Editing a minibinder against a four-helix bundle protein

The target is a four-helix bundle protein from unclassified Candidatus Omnitrophota.

Target sequence: MEYQKYQFDFERLDVYQKALNFTDRIFNITMSFRREIQYSLGDQFRRAALSICNNLAEGSRKAGKGKRQFYNFAFDSARECIPMISLSIKQKQIDNSTEAELRNECVQICNMIYKLRQSVT

Starting binder: EKILEVEVDVDISFKDFIKILVKILLLFRKYLEESGESEEVVLKKQKKVSDKLVDFFTDYLNGKGNKTKTLRIELPNGLEIVIKFRPKKKD

The predicted pose of the binder on its target:
């Protein structure tokens, strides 16, 4: 289809697709958080997850130092999700299997971003 | 003047909403950079817009999404991005 020829270059990045799926999952999970933490942990978690996607997309537009800078921002955003996953299970909003899956996804995203940064010249 | 107007139904998938947000943020940053704003200012403004978009949508869903609400994001030179959040249509 003609419009698939014109999809953004960052959409072809495996790490972007993984970050997009992770963020979608975070939105689904956090919208079910109890009201008392919805506007604290829930909001912060959604913002951090989205930042991974946005910074990967911005990095694709840049070259050299600027590209590395945005990939660093994406890496930091993925790491910020780790304490939020820990708080989510402590607040009994996710179970052990979900916590383990989310942490593994974050580790995979971090590793993929690290490799992506290494390829920037 | 509107450079982009987007309608977002309350029943939009989160994945599709995230794709829309990424597109809006790319456009926002492009216009700020082209207007000559410093990198520091662009980063701060983009973060504020990103947080505002996410929080506005989640607040809209938590408010049951029963009325149309409009978010306007101002750009240099009187330009703007407009996002309309719409309730689910009744069958």
């Amino acid at each position: 289809m003609e419009y698939q020829k014109y999809q953004f270059d960052f959409e072809r990045l495996d790490v972007y697709q993984k970050a997009l799926n992770f963020t979608d999952r975070i939105f689904n999970i956090t919208m079910s958080f109890r009201r008392e933490i919805q506007y604290s942990l829930g909001d912060q978690f959604r913002r951090a997850a989205l930042s991974i996607c946005n910074n990967l997309a911005e990095g694709s537009r840049k070259a050299g130092k600027g590209k590395r800078q945005f990939y660093n921002f994406a890496f930091d955003s993925a790491r910020e999700c780790i304490p939020m996953i820990s708080l989510s299970i402590k607040q009994k909003q996710i179970d052990n299997s979900t916590e383990a899956e989310l942490r593994n996804e974050c580790v995979q995203i971090c590793n993929m971003i690290y490799k992506l940064r290494q390829s920037v010249t | 003047e509107k450079i982009l107007e987007v309608e977002v139904d309350v029943d939009i998938s989160f994945k599709d909403f995230i794709k829309i947000l990424v597109k809006i943020l790319l456009l926002f940053r492009k216009y700020l950079e082209e207007s000559g704003e410093s990198e520091e200012v662009v980063l701060k403004k983009q973060k504020k817009v990103s947080d505002k978009l996410v929080d506005f949508f989640t607040d809209y869903l938590n408010g049951k999404g029963n009325k149309t609400k409009t978010l306007r994001i101002e750009l240099p030179n009187g330009l703007e991005i407009v996002i309309k959040f719409r309730p689910k249509k009744k069958d």

Every structure and effect described here comes from computational prediction, not measurement.

1. True or false: R to H at position 29, with D to Y at 59, strengthens binding. Prediction: false; binding gets far weaker. The binder's R29 forms a salt bridge with target E58, which histidine reduces to a hydrogen bond. Y59 finds no steady partner. The lost charge pair is a plausible cause, though the edits are not separated.

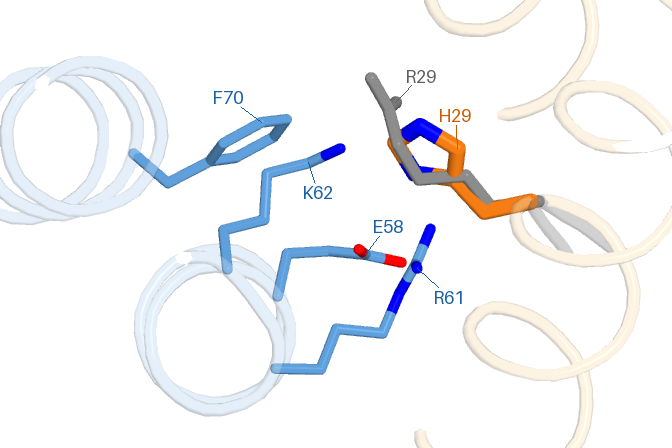
R to H at 29 near target E58, R61, K62 and F70, with the old side chain gray, the new one orange and target residues blue. These views use one predicted model apiece and draw its polar contacts as dashes; the discussion ignores those that don't recur across predictions.

2. Is K to R at position 15, with N to E at 62, better, worse or the same as the incumbent? Prediction: far worse. The binder's K15 lies against target L20 and D24 and hydrogen-bonds to N21, while its N62 only grazes the target. The variant has no reliable bound arrangement, so contacts cannot show why.

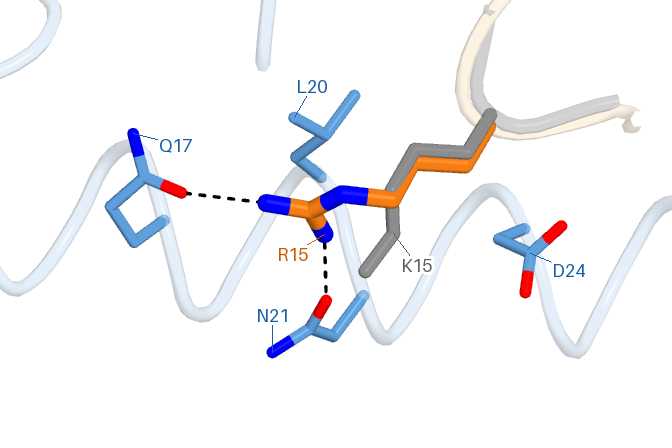
K to R at 15, with target Q17, L20, N21 and D24.

3. Quick question: do V to I at position 22 and L to A at 26 improve binding? Prediction: no, it binds much worse. I22 reaches more of the target, adding Y16, L50 and N54, but A26 lets go of target A57 and E58. Nearby, the binder's L25 loses target N54. The larger isoleucine may shift the helix rather than fill a gap.

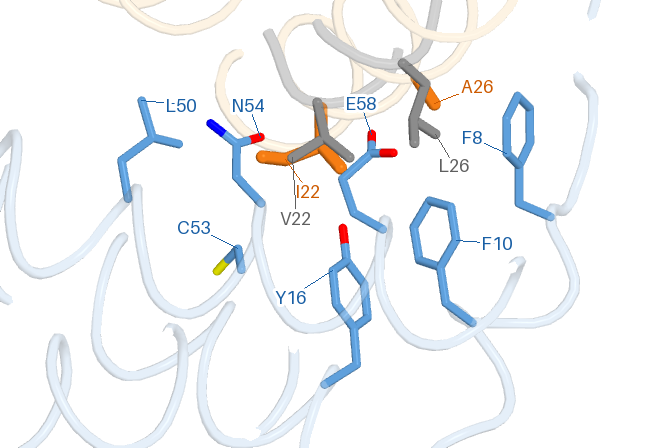
V to I at 22 and L to A at 26, with target F8, F10, Y16, L50 and A57's neighbor E58.

4. What is the best estimate for L to I at position 21 with R to E at 29: stronger, weaker or preserved binding? Prediction: much weaker. I21 still touches target L50, but E29 puts a negative charge beside target E58, replacing attraction with likely repulsion. As in step 1, removing the arginine accompanies a large drop.

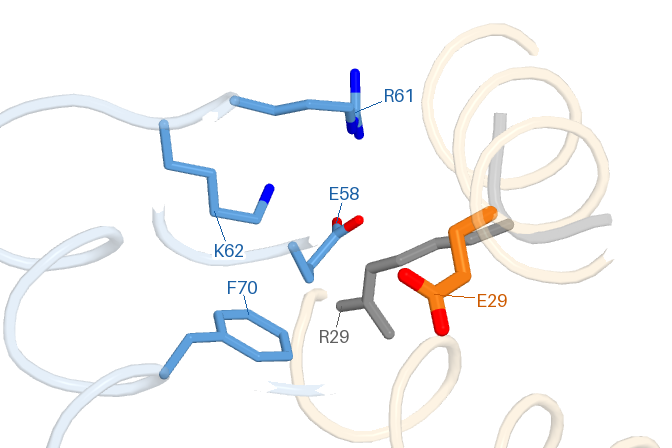
R to E at 29, with target E58, R61, K62 and F70.

5. How does K to L at position 19, with N to Y at 62, fare against the incumbent? Prediction: it fares far worse. The binder's K19 rests on target L20, a contact leucine might seem to suit. The variant's placement is too uncertain to explain the result.

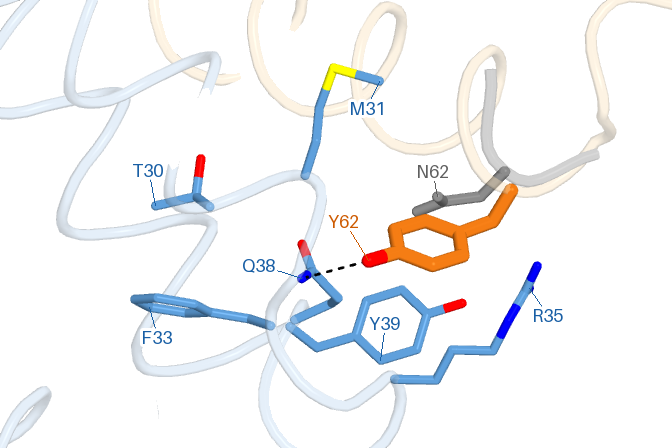
N to Y at 62, with target M31, Q38 and Y39 among the surrounding residues.

6. True or false: F to K at position 14, with L to I at 43, strengthens binding. Prediction: false; binding weakens sharply. K14 hydrogen-bonds to target N28 but gives up the phenylalanine's contacts with F27 and M31. I43 loses target F70 and F73. A charge beside a greasy patch could be costly, as could the lost aromatic partners.

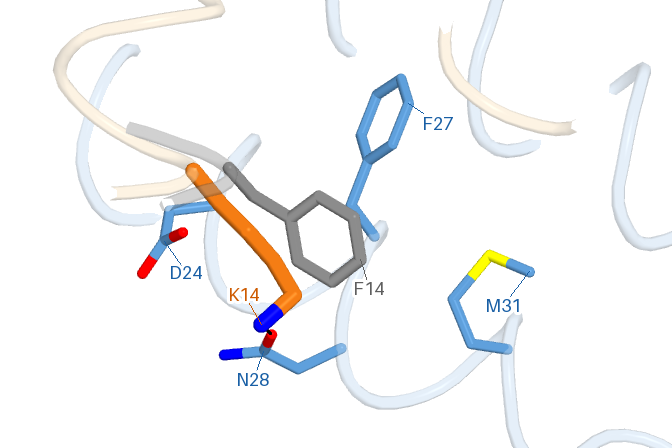
F to K at 14, with target D24, F27, N28 and M31.

7. Is the variant with S to Q at position 50, D to R at 55 and L to K at 61 better, worse or the same? Prediction: better. Where serine barely reaches, Q50 lies on target L50 and hydrogen-bonds to S51 and the backbone of R47. The old D55 pairs with target R47 but sits near the like-charged D43; R55 pairs with D43 and leans on Y39. K61 keeps target M31. Longer reach and better charge matching probably help, and all three edits enter the incumbent.

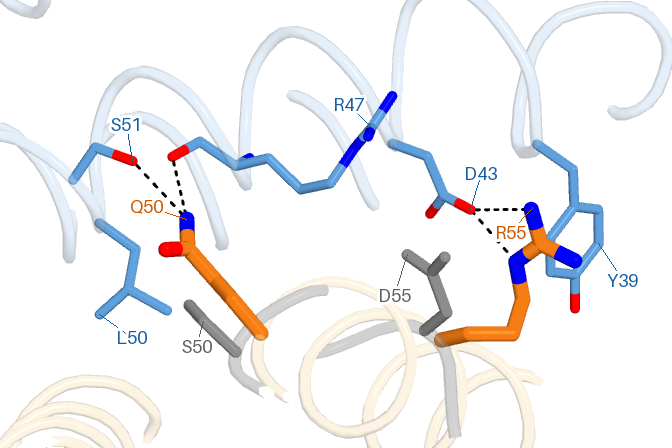
D to R at 55 and S to Q at 50, with target Y39, D43, R47, L50 and S51.

8. Do E to D at position 7, L to V at 26 and N to L at 62 improve binding? Prediction: no, it stays about the same. Position 7 has no steady contact either way. V26 keeps target F8 but loses F10, A57 and E58, while L62 trades a hydrogen bond to target Y39 for contact with M31 and Q38. Shortening position 26 is evidently tolerable in this combination, but the incumbent stays.

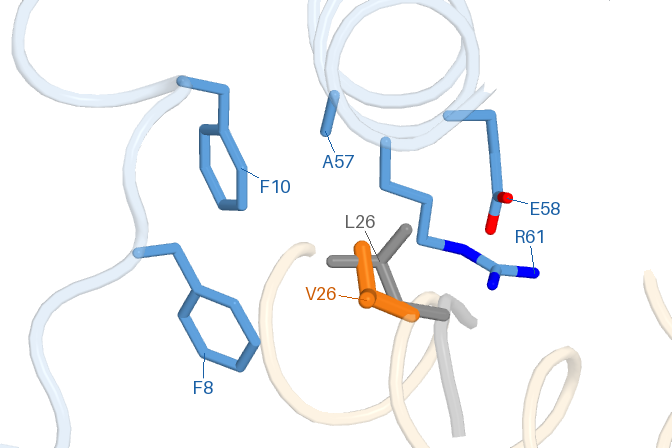
L to V at 26, with target F8, F10, A57, E58 and R61.

9. Would F to L at position 14, with T to D at 58, strengthen, weaken or preserve binding? Prediction: weaken it. L14 holds target F27 and N28 but loses M31. D58 hydrogen-bonds to target Y39, giving up the threonine's contact with M31 and hydrogen bond to R46. Threonine may better suit this partly greasy, partly polar spot.

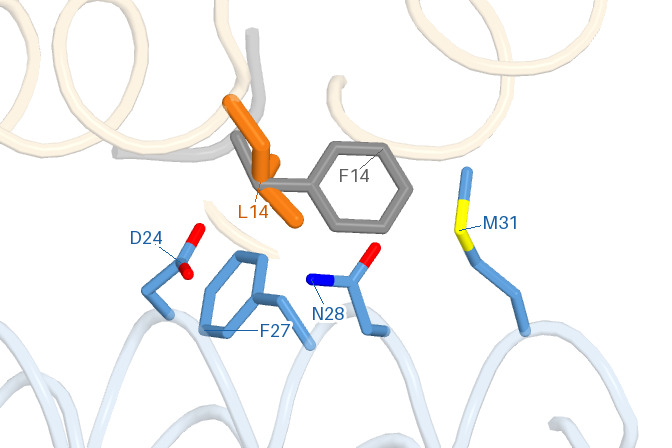
F to L at 14, with target D24, F27, N28 and M31.

10. How does F to M at position 14, with E to S at 39, fare? Prediction: about equally. M14 touches target D24, F27 and N28 but not M31, and S39 drops a hydrogen bond to target Q69. Neither that bond nor the ring at 14 looks essential.

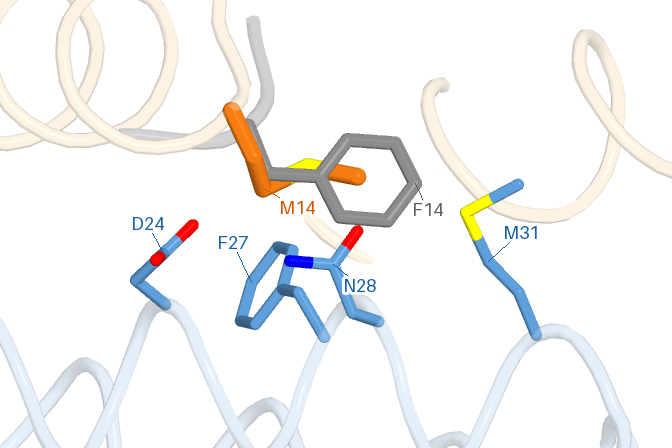
F to M at 14, with target D24, F27, N28 and M31.

11. True or false: Q to D at position 50, with F to N at 57, strengthens binding. Prediction: false; binding gets far weaker. No dependable complex emerges. The edits remove the glutamine that reaches target R47 and S51 and the ring that covers target F27 and M31. Short polar side chains may be unable to do either job.

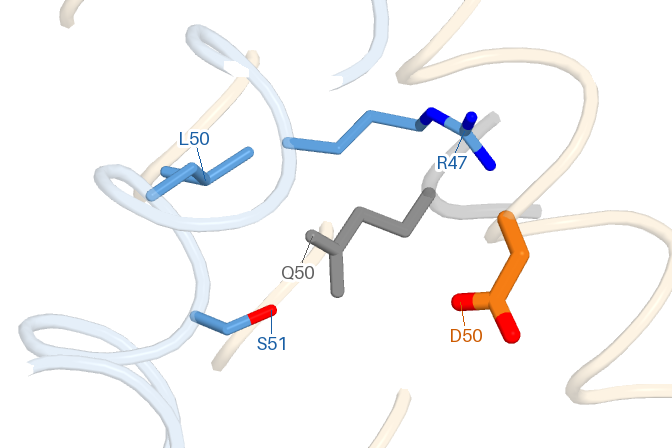
Q to D at 50, overlaid on the incumbent's pose, with target R47, L50 and S51.

12. Is F to M at position 14, with K to R at 19, better, worse or the same? Prediction: about the same. M14 repeats its contacts from step 10, and R19 rests on target L20 as lysine does. Both look like workable substitutes, though neither is carried forward.

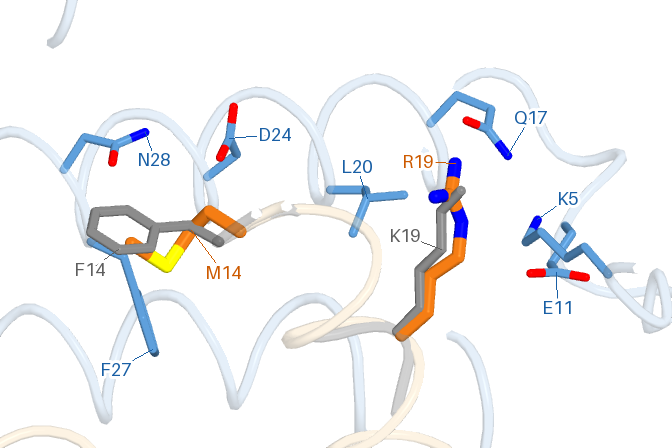
F to M at 14 and K to R at 19, with target L20, D24, F27 and N28 among those drawn.

13. Do V to Y at position 22 and D to N at 59 improve binding? Prediction: no, it binds far worse. In the incumbent, V22 sits against target F10 and D59 hydrogen-bonds to target Y39. The variant cannot be placed with confidence. Crowding at 22 would fit step 3 too, but remains a guess.

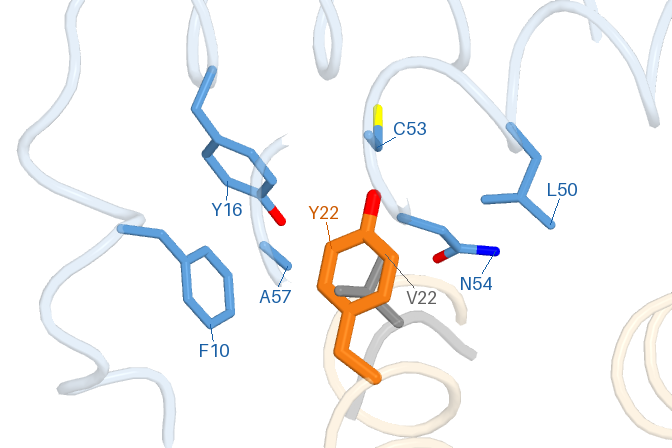
V to Y at 22, with target F10, Y16, L50, C53, N54 and A57.

14. What is the best estimate for V to I at position 6, I to V at 20 and K to F at 23? Prediction: binding is roughly preserved. I6 brushes target M1, V20 picks up target Y3, and F23 lies on target F8 as lysine does. These contacts near the start of the target's chain seem to add little, and the incumbent stays.

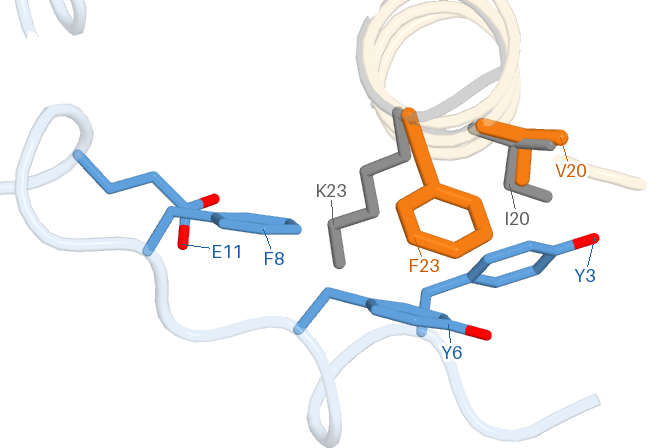
K to F at 23 and I to V at 20, with target Y3, Y6, F8 and E11.

15. How does the variant with I to K at position 18, L to Q at 25 and K to L at 30 fare? Prediction: far worse. The binder's I18 nestles among target L20, T23, D24 and F27, its L25 meets target L50 and N54, and its K30 is marginal. No trustworthy bound structure results, plausibly because polar groups replace greasy ones in the middle of the interface.

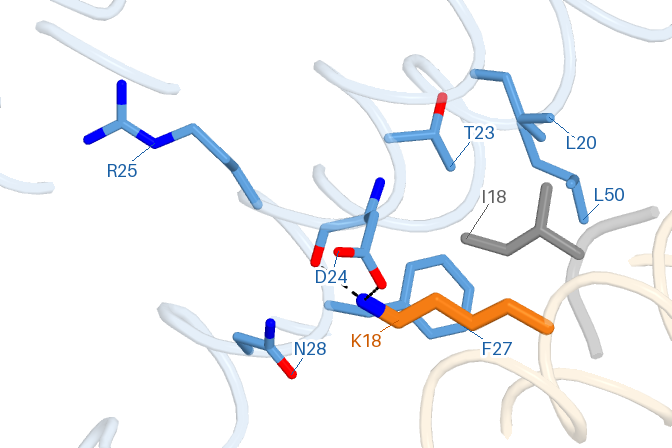
I to K at 18, with target L20, T23, D24 and F27 among those drawn.

16. True or false: F to A at position 14, with D to W at 51, strengthens binding. Prediction: true, binding improves. A14 keeps only target F27. W51 gives up a salt bridge with target R47 but still lies against it, and the binder's Q46 gains a hydrogen bond to target N54. Tryptophan's broad ring can pair well with arginine, though neither edit can take sole credit. Both are kept.

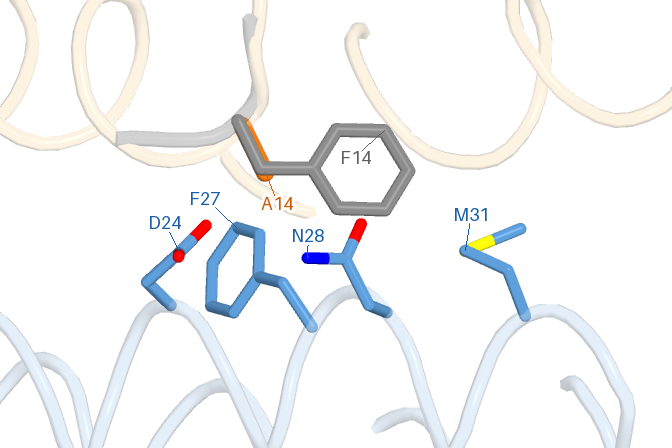
F to A at 14, with target D24, F27, N28 and M31.

The best design comes from step 16 and is predicted to bind better than the start, with a confidently modelled interface. It carries A14, Q50, W51, R55 and K61.

Final binder: EKILEVEVDVDISAKDFIKILVKILLLFRKYLEESGESEEVVLKKQKKVQWKLVRFFTDYKNGKGNKTKTLRIELPNGLEIVIKFRPKKKD

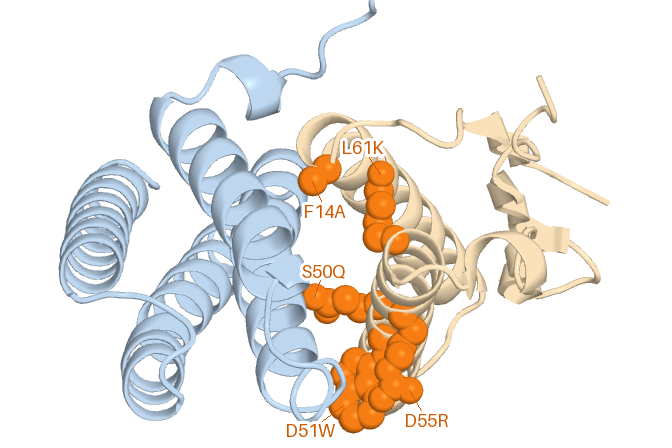
The final complex, with the target pale blue, the binder pale orange and side chains that differ from the start as orange spheres.

Since edits always come in groups, preferences at single positions are inferences. On the binder's first helix, the predictions favor greasy I18, V22 and L25 along the target surface that includes F27, F10 and N54. They also favor keeping K15 near target N21 and D24, and R29 paired with target E58. Position 14 needs no large side chain: alanine and methionine both appear compatible.

On the second helix, they favor glutamine at 50 reaching target S51, tryptophan at 51 against target R47, and arginine at 55 beside target D43. F57 and T58 cover target F27, M31 and R46. The predictions argue against a negative charge facing target E58, extra bulk at 22, and polar replacements at 18, 25 or 57.